An aspartate on a loop, with a leucine directly beside it, marks the binding site on the target, a CHRD domain-containing protein from Erythrobacteraceae. The sequence used may be just one domain of that protein.

Target: MRQFQNLARTSLVAASALALSACASYSANDPLDFGTRLAADLDGANEVPKLGDPDGSGDFLAALNAEGRMCYEMEARGTDLITAAHIHEGAAGVAGGVAAPLITPQLGQRANACTEIDAGLAQRILDNPGGFYVNLHNADYPAGAIRGQLRIVE

Starting minibinder: QLEYRMKQLSDITPEEYAKMSPEQQKEFIAKRKAFVREFLEENRGKYDAETQTKFVAWAFAAGQDFAAQ

Predicted complex (target, then binder):
Amino acid sequence: MRQFQNLARTSLVAASALALSACASYSANDPLDFGTRLAADLDGANEVPKLGDPDGSGDFLAALNAEGRMCYEMEARGTDLITAAHIHEGAAGVAGGVAAPLITPQLGQRANACTEIDAGLAQRILDNPGGFYVNLHNADYPAGAIRGQLRIVE
Amino acid sequence: QLEYRMKQLSDITPEEYAKMSPEQQKEFIAKRKAFVREFLEENRGKYDAETQTKFVAWAFAAGQDFAAQ
Repeated sequence: MRQFQNLARTSLVAASALALSACASYSANDPLDFGTRLAADLDGANEVPKLGDPDGSGDFLAALNAEGRMCYEMEARGTDLITAAHIHEGAAGVAGGVAAPLITPQLGQRANACTEIDAGLAQRILDNPGGFYVNLHNADYPAGAIRGQLRIVE
Repeated sequence: QLEYRMKQLSDITPEEYAKMSPEQQKEFIAKRKAFVREFLEENRGKYDAETQTKFVAWAFAAGQDFAAQ
């Protein structure tokens, strides 16, 4: 009959392998294997009041507990050199104040660190992650090149 | 080796930067970007993110707060 059946069989095998890979969790040595997991998808279109870098994107992943221990990693892509990185308090579409400083990722490298933040801040983030965002600044976009709201991803 | 590279970058004050024309400021920032990019490219994998953060912050901000973030 038609050769489409061979393509379907190949696709089924690939789907099975991807499903097994998708079920893989972090290893026992994962520095983000504690507390609550947070993520943000960074994009220039999310910056306010002025748009950020239209070529810029990135990601932020963290583990945060109620005591204020935070370990995180992030990456910036398609941006010029990053000069500062922060967590800000502000809902989507709001430019808010700095809540915590972060290390900067550079040249497509994933940056990682662990830090202590104020426990009151940690509890506010955990209670309302969407009321906080991560952004990265550079010389071209001093108010922010790329931005994303925090969300829990447990 | 990082300390040696930092000494090669000239220091100017925020006042000196503010007196530059817009064209001079753009050229100054472009030279800073090129210097920092070249160093980070040449030294991929040699410095952790915390050290890179301090180096870049030094290059653009402290004592040289030309594009105040």

All structures and binding effects described here come from computation rather than measurement. The 69-residue binder meets the target mainly through its helices 3 and 4. Each variant is built on and compared with the parent, the best design up to that point.

## I12F, R37A, R44P and A49E

In the starting binder, Arg37 forms a salt bridge with target Asp80, Arg44 hydrogen-bonds to the backbone of Leu107, and Ala49 rests against Ile103 and Ala111. Ile12, in a loop, has no consistent contact.

The predicted outcome of these four edits for engagement of the target is a large loss. The variant cannot be placed reliably on the target. Losing both arginines' polar contacts is a plausible cause, but no edit is tested alone.

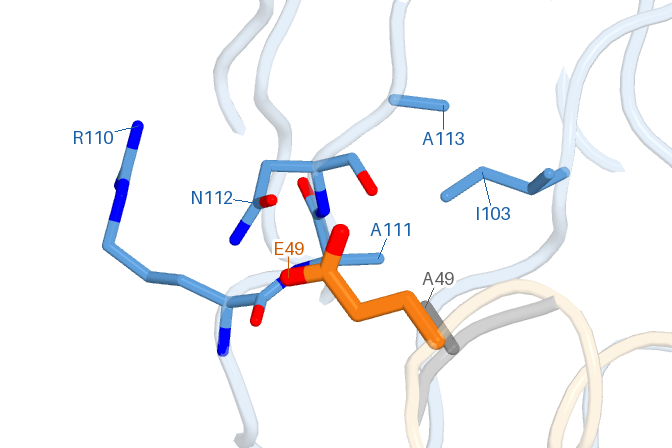
A49E is overlaid on the parent's pose near target Ile103 and Ala111, with the old side chain gray, the new one orange and target residues blue. Only one of the repeated predictions is pictured each time, with dashes for its possible hydrogen bonds; the text goes by what most predictions agree on, which may be fewer bonds.

## V36L and L40W

Both edits enlarge nonpolar side chains on binder helix 3, where Val36 touches target Leu81 and Leu40 lies against Gln106 and Leu107.

As a result, computed affinity decreases sharply, and no dependable binding geometry emerges. One or both positions may lack room for the extra bulk.

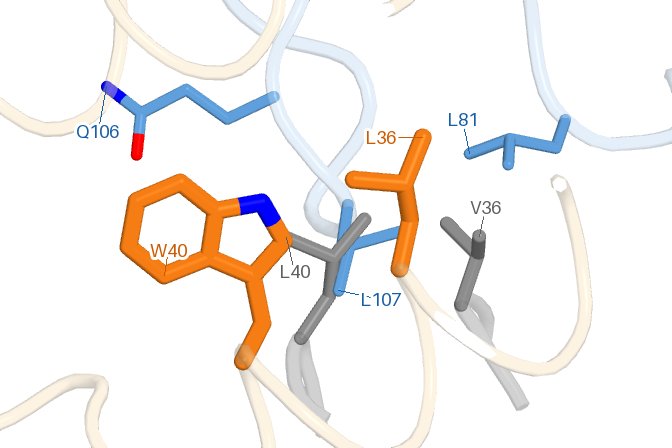
V36L and L40W are shown with target Leu81, Gln106 and Leu107.

## R37K, L40F, E41S and R44D

Binder Arg37 pairs with target Asp80, while Leu40, Glu41 and Arg44 all contact Leu107, the last through a backbone hydrogen bond.

Following these edits, the modelled complex shows severely impaired binding, and its arrangement is uncertain. Lysine keeps the positive charge at 37, but the other edits alter three contacts with Leu107 at once, which may be more than that patch tolerates.

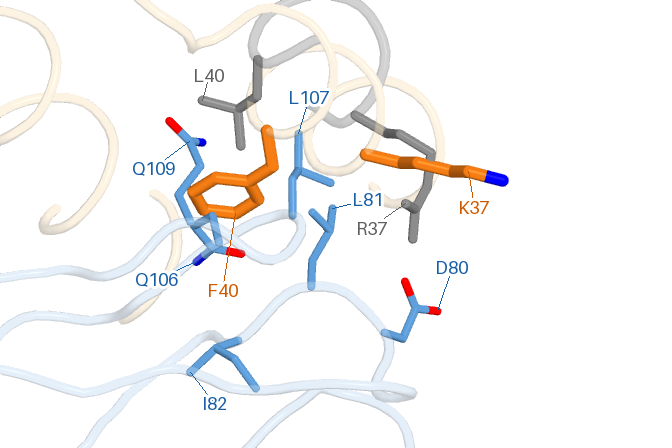
L40F and R37K are overlaid on the parent's pose beside target Asp80, Gln106 and Leu107.

## T53V

Thr53, on binder helix 4, sits against target Ile103 and hydrogen-bonds to Thr104, including its backbone.

In the T53V variant, the bond with the target is predicted to be far weaker than in the parent, with no credible pose. Valine has nearly the shape of threonine but a methyl in place of the hydroxyl, so the lost hydrogen bonds are the likely cause.

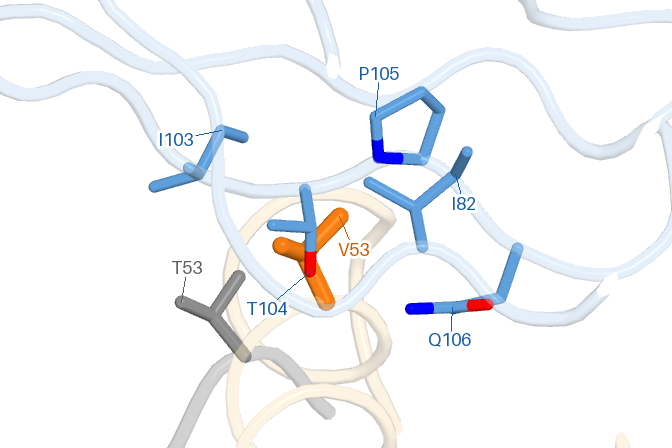
T53V is overlaid on the parent's pose next to target Ile103 and Thr104.

## M6L, S10P, P14A and W58R

These binder residues lie in helix 1, the following loop, helix 2 and helix 4, respectively. None consistently touches the target.

Should the binder carry all four edits, its affinity is expected to hold about steady. The replacements also stay off the interface, which probably explains the tolerance. The starting design remains the parent.

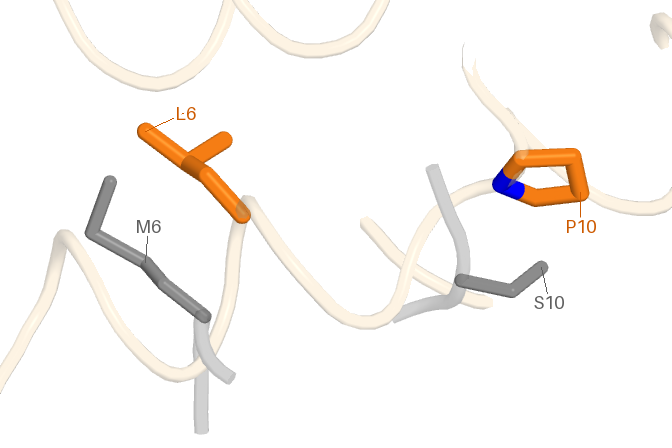
M6L and S10P are shown, with no target residue close enough to draw.

## G63V

Gly63, on binder helix 4, has no side chain and no lasting contact with the target.

Scored against the target, G63V gives a predicted gain in affinity. Val63 reaches target Ala139, and the binder shifts so that its Ile29 also meets Ala139 and its Val56 meets Thr83. A compact nonpolar side chain appears to fill space that glycine leaves empty. This variant becomes the parent.

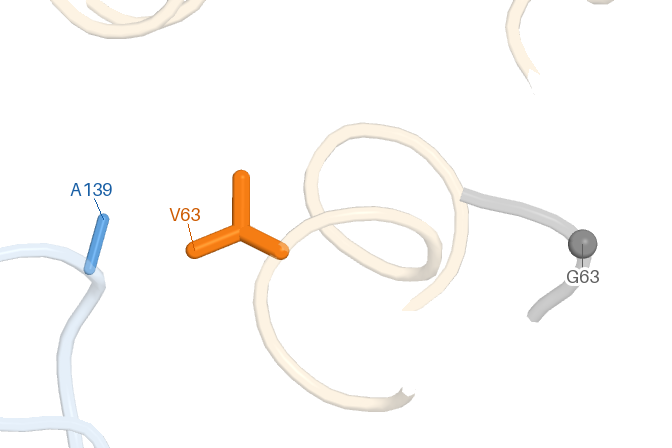
G63V is shown beside target Ala139, with the old binder overlaid on the new pose.

## V36Q

Binder Val36 makes a nonpolar contact with target Leu81.

The computed outcome of V36Q for target engagement is a large loss, leaving no well-defined complex. Glutamine is longer and polar, and probably a poor partner for leucine. Together with the earlier variant containing V36L, this suggests that the position suits a small hydrophobic residue.

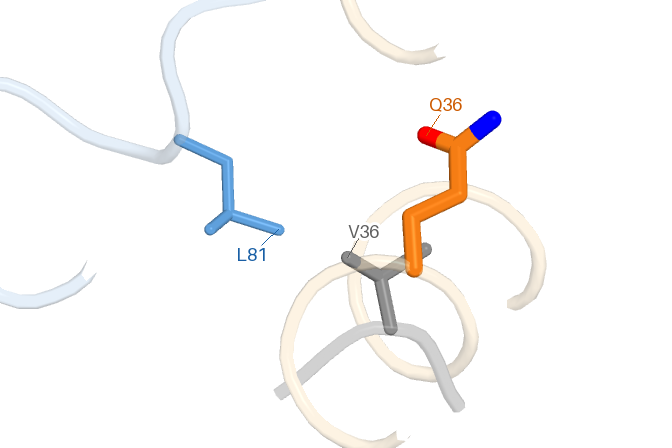
V36Q is overlaid on the parent's pose beside target Leu81.

## K33R

Lys33, on binder helix 3, lies against target Asp80 and Leu81 and forms salt bridges with both Asp80 and Asp140.

As a result of K33R, predicted affinity decreases. Arg33 keeps all these contacts, but the binder moves. Its Ile29 and Phe60 lose target Ala139, while Arg44 regains the Leu107 backbone and Ala49 regains Ile103 and Ala111. The larger guanidinium group may satisfy the aspartates only in a less favorable overall position.

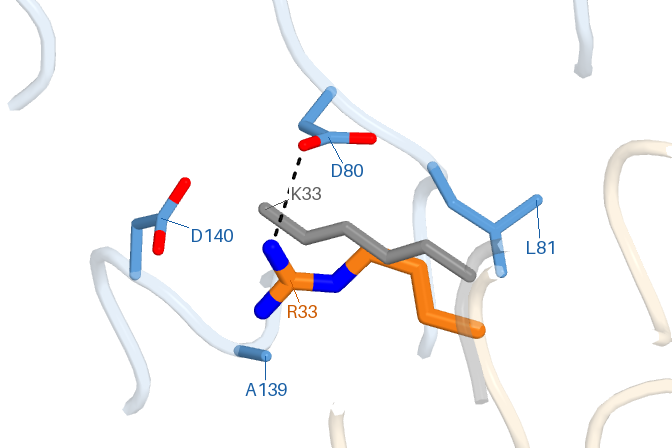
K33R is shown with target Asp80, Leu81, Ala139 and Asp140.

## A49Q and Q64M

These edits lie toward opposite ends of binder helix 4. In the parent, Ala49 only grazes target Ile103, while Gln64 touches and hydrogen-bonds to Thr83.

Following the two edits, the complex shows improved predicted binding, in a shifted pose. Gln49 hydrogen-bonds to the backbone of target Arg110 and Asn112 and rests on Ala111. Met64 gives up the hydrogen bond but covers Thr83, His137 and Pro142. The amide's reach and methionine's flexible nonpolar chain could each help, though their shares are unknown. Both edits are carried forward.

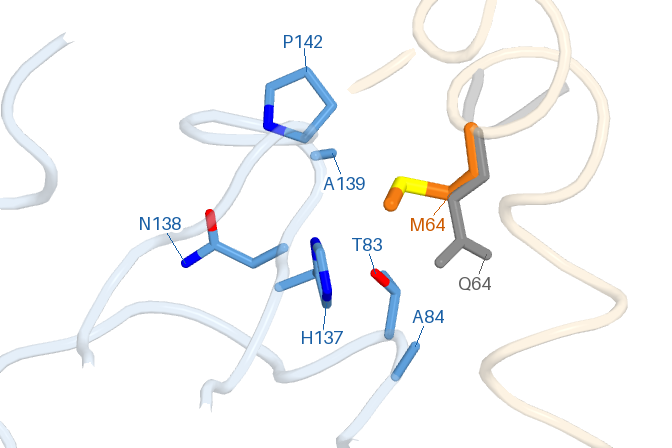
Q64M is shown with target Thr83, His137 and Pro142.

## I29Q, Q49I, E50F and T53S

Binder Ile29 touches target Ala139, and Glu50 touches Ile103. Gln49 hydrogen-bonds to the backbone of Arg110 and Asn112, and Thr53 to Thr104.

In this variant, the modelled bond with the target is much weaker than in the parent, and no pose can be trusted. Isoleucine cannot make the side-chain hydrogen bonds of Gln49, and serine keeps the hydroxyl of Thr53 but drops its methyl. Any of the four edits could contribute.

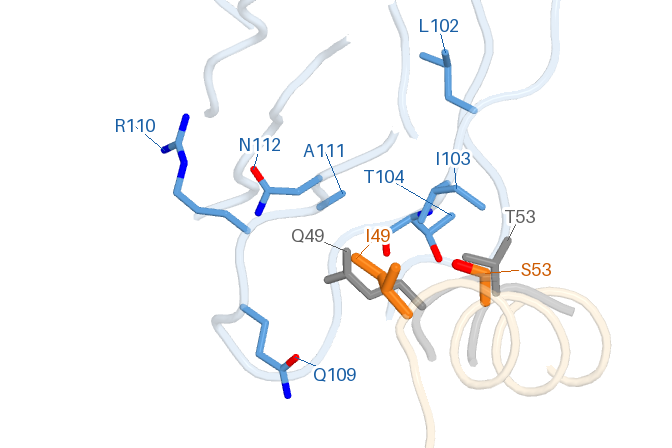
Q49I and T53S are overlaid on the parent's pose near target Ile103, Thr104, Arg110 and Asn112.

## V56S and V63F

On binder helix 4, Val56 sits against target Thr83 and Val63 against Ala139.

Should the binder carry both edits, its affinity is expected to fall steeply. Ser56 only brushes Ile82, Thr83 and Gln106, and Phe63 finds no stable contact. Binder Met64 also loses His137, and Ala67 loses Pro142. Serine may be too small and polar, or phenylalanine too large, to keep the helix seated.

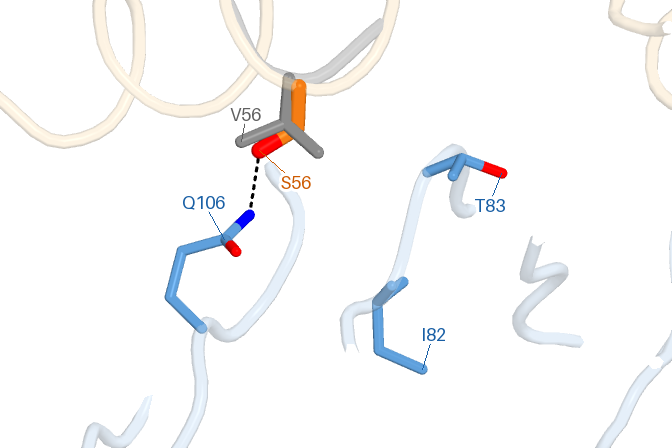
V56S is shown with target Ile82, Thr83 and Gln106.

## R5K, P14A, D48S and A62P

Binder Arg5 is in helix 1, Pro14 in helix 2, Asp48 in a loop and Ala62 in helix 4. None has a persistent target contact.

Scored against the target, this variant gives a predicted gain in affinity. The new residues make no such contacts either, so the interface does not explain the result. An effect on the binder's own shape is possible, but no single edit can be credited. All four pass into the parent.

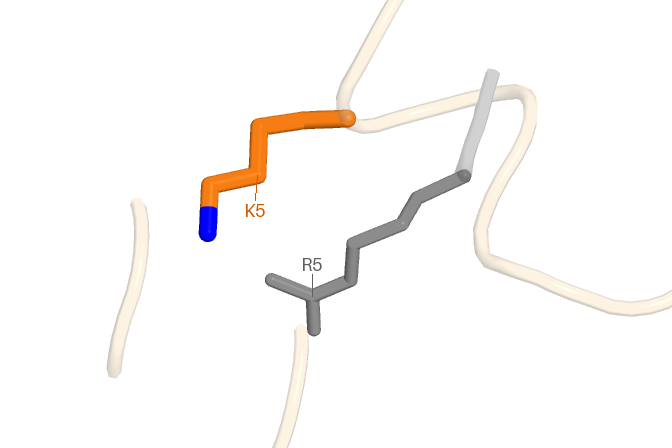
R5K is shown, with no target residue in drawing range.

## L2P and M6L

Leu2 and Met6 belong to binder helix 1, away from the interface.

The predicted outcome of this pair for target engagement is essentially no change. Neither replacement reaches the target, and a proline so near the chain's start probably disturbs little. The edits are not kept.

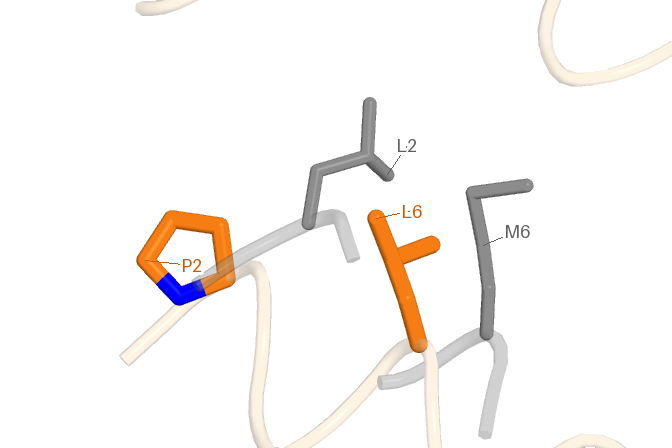
L2P and M6L are shown without target residues, as none is near enough.

## S10P

Ser10 lies in the loop after binder helix 1 and does not regularly touch the target.

With S10P, computed affinity roughly holds. Pro10 likewise stays clear of the target, and the loop seems to accept its rigidity. The parent is unchanged.

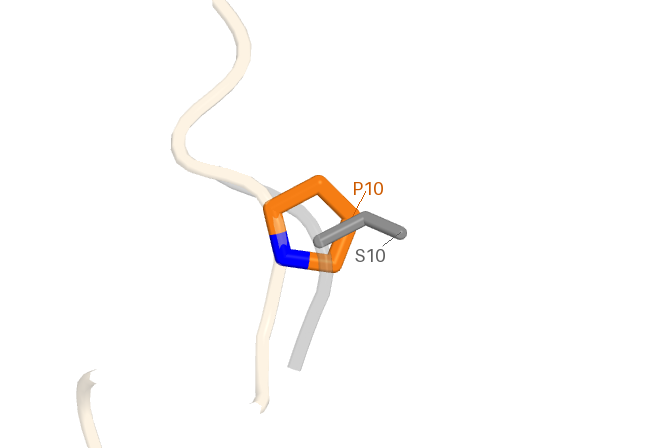
S10P is shown, with no target residue close enough to include.

## K33E and F60L

Binder Lys33 bridges target Asp80 and Asp140, and Phe60 spans Leu81, Thr83 and Ala139.

Following these edits, the complex shows greatly impaired predicted binding. Glu33 puts a negative charge close to both aspartates. Leu60 keeps Leu81 and Thr83 but loses Ala139, and binder Ala67 loses Pro142. Charge repulsion is a likely cause, although the smaller side chain at 60 may add to it.

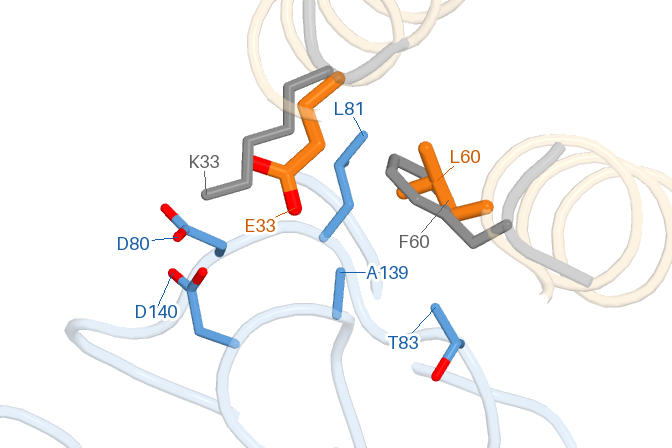
K33E and F60L are shown with target Asp80, Leu81, Thr83, Ala139 and Asp140.

## F66A

Phe66, near the end of binder helix 4, has no sustained contact with the target.

In the F66A variant, the bond with the target is predicted to be about as strong as in the parent. Ala66 makes no contact either, so the ring appears dispensable for binding. The edit is not adopted.

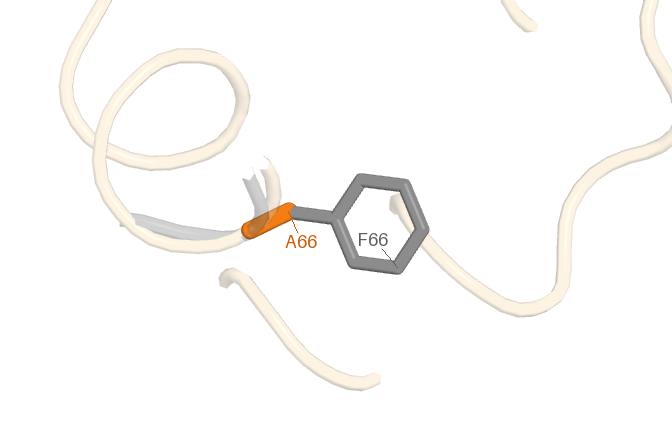
F66A is shown, with no target residue near enough to appear.

## Y4E

Tyr4 sits on binder helix 1, outside the interface.

Should the binder carry Y4E, its affinity is expected to stay about level. Glu4 is also off the interface, presumably too distant for its charge to matter. The parent stands.

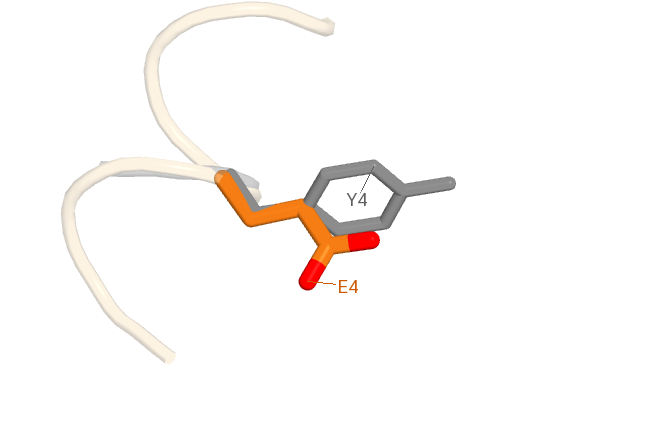
Y4E is shown alone, since no target residue lies close by.

## What the target favors

The best design carries R5K, P14A, D48S, A49Q, A62P, G63V and Q64M. Its interface is modelled with confidence, and its predicted binding is far better than that of the start.

Final minibinder: QLEYKMKQLSDITAEEYAKMSPEQQKEFIAKRKAFVREFLEENRGKYSQETQTKFVAWAFAPVMDFAAQ

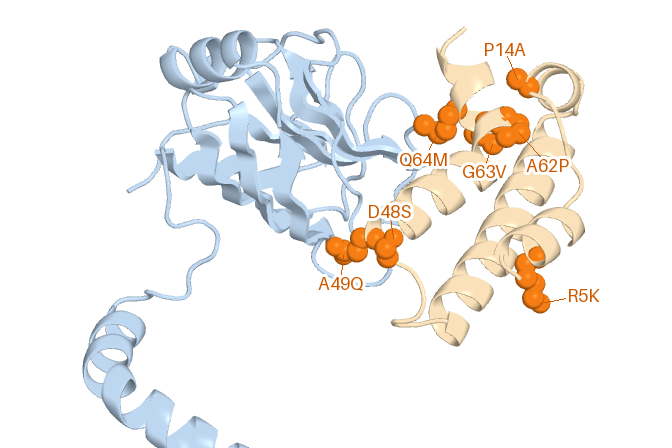
The final complex is shown with the target pale blue, the binder pale orange and side chains that differ from the start as orange spheres.

Along binder helix 3, the predictions favor positive charge facing the target's aspartates. Lys33 pairs with Asp80 and Asp140 and does better than arginine, while Arg37 also pairs with Asp80. Compact Val36 suits target Leu81. Binder Leu40, Glu41 and Arg44 gather around Leu107, though these three and Arg37 are tested only in combinations.

Along helix 4, the predictions favor hydrogen bonding at one end and nonpolar packing at the other. The binder's Thr53 hydroxyl meets target Thr104, and its Gln49 amide reaches the backbone of Arg110 and Asn112. Binder Val56, Phe60, Val63, Met64 and Ala67 then cover the surface formed by target Leu81, Thr83, Asn138, Ala139 and Pro142.

The clearest changes to avoid are removing the hydroxyl at 53 and placing a long polar residue at 36. Combined edits also argue against negative charge at 33, aromatic bulk at 40 or 63, and smaller side chains at 56 or 60. Edits confined to positions off the interface mostly leave predicted binding unchanged, apart from one set whose gain is unexplained.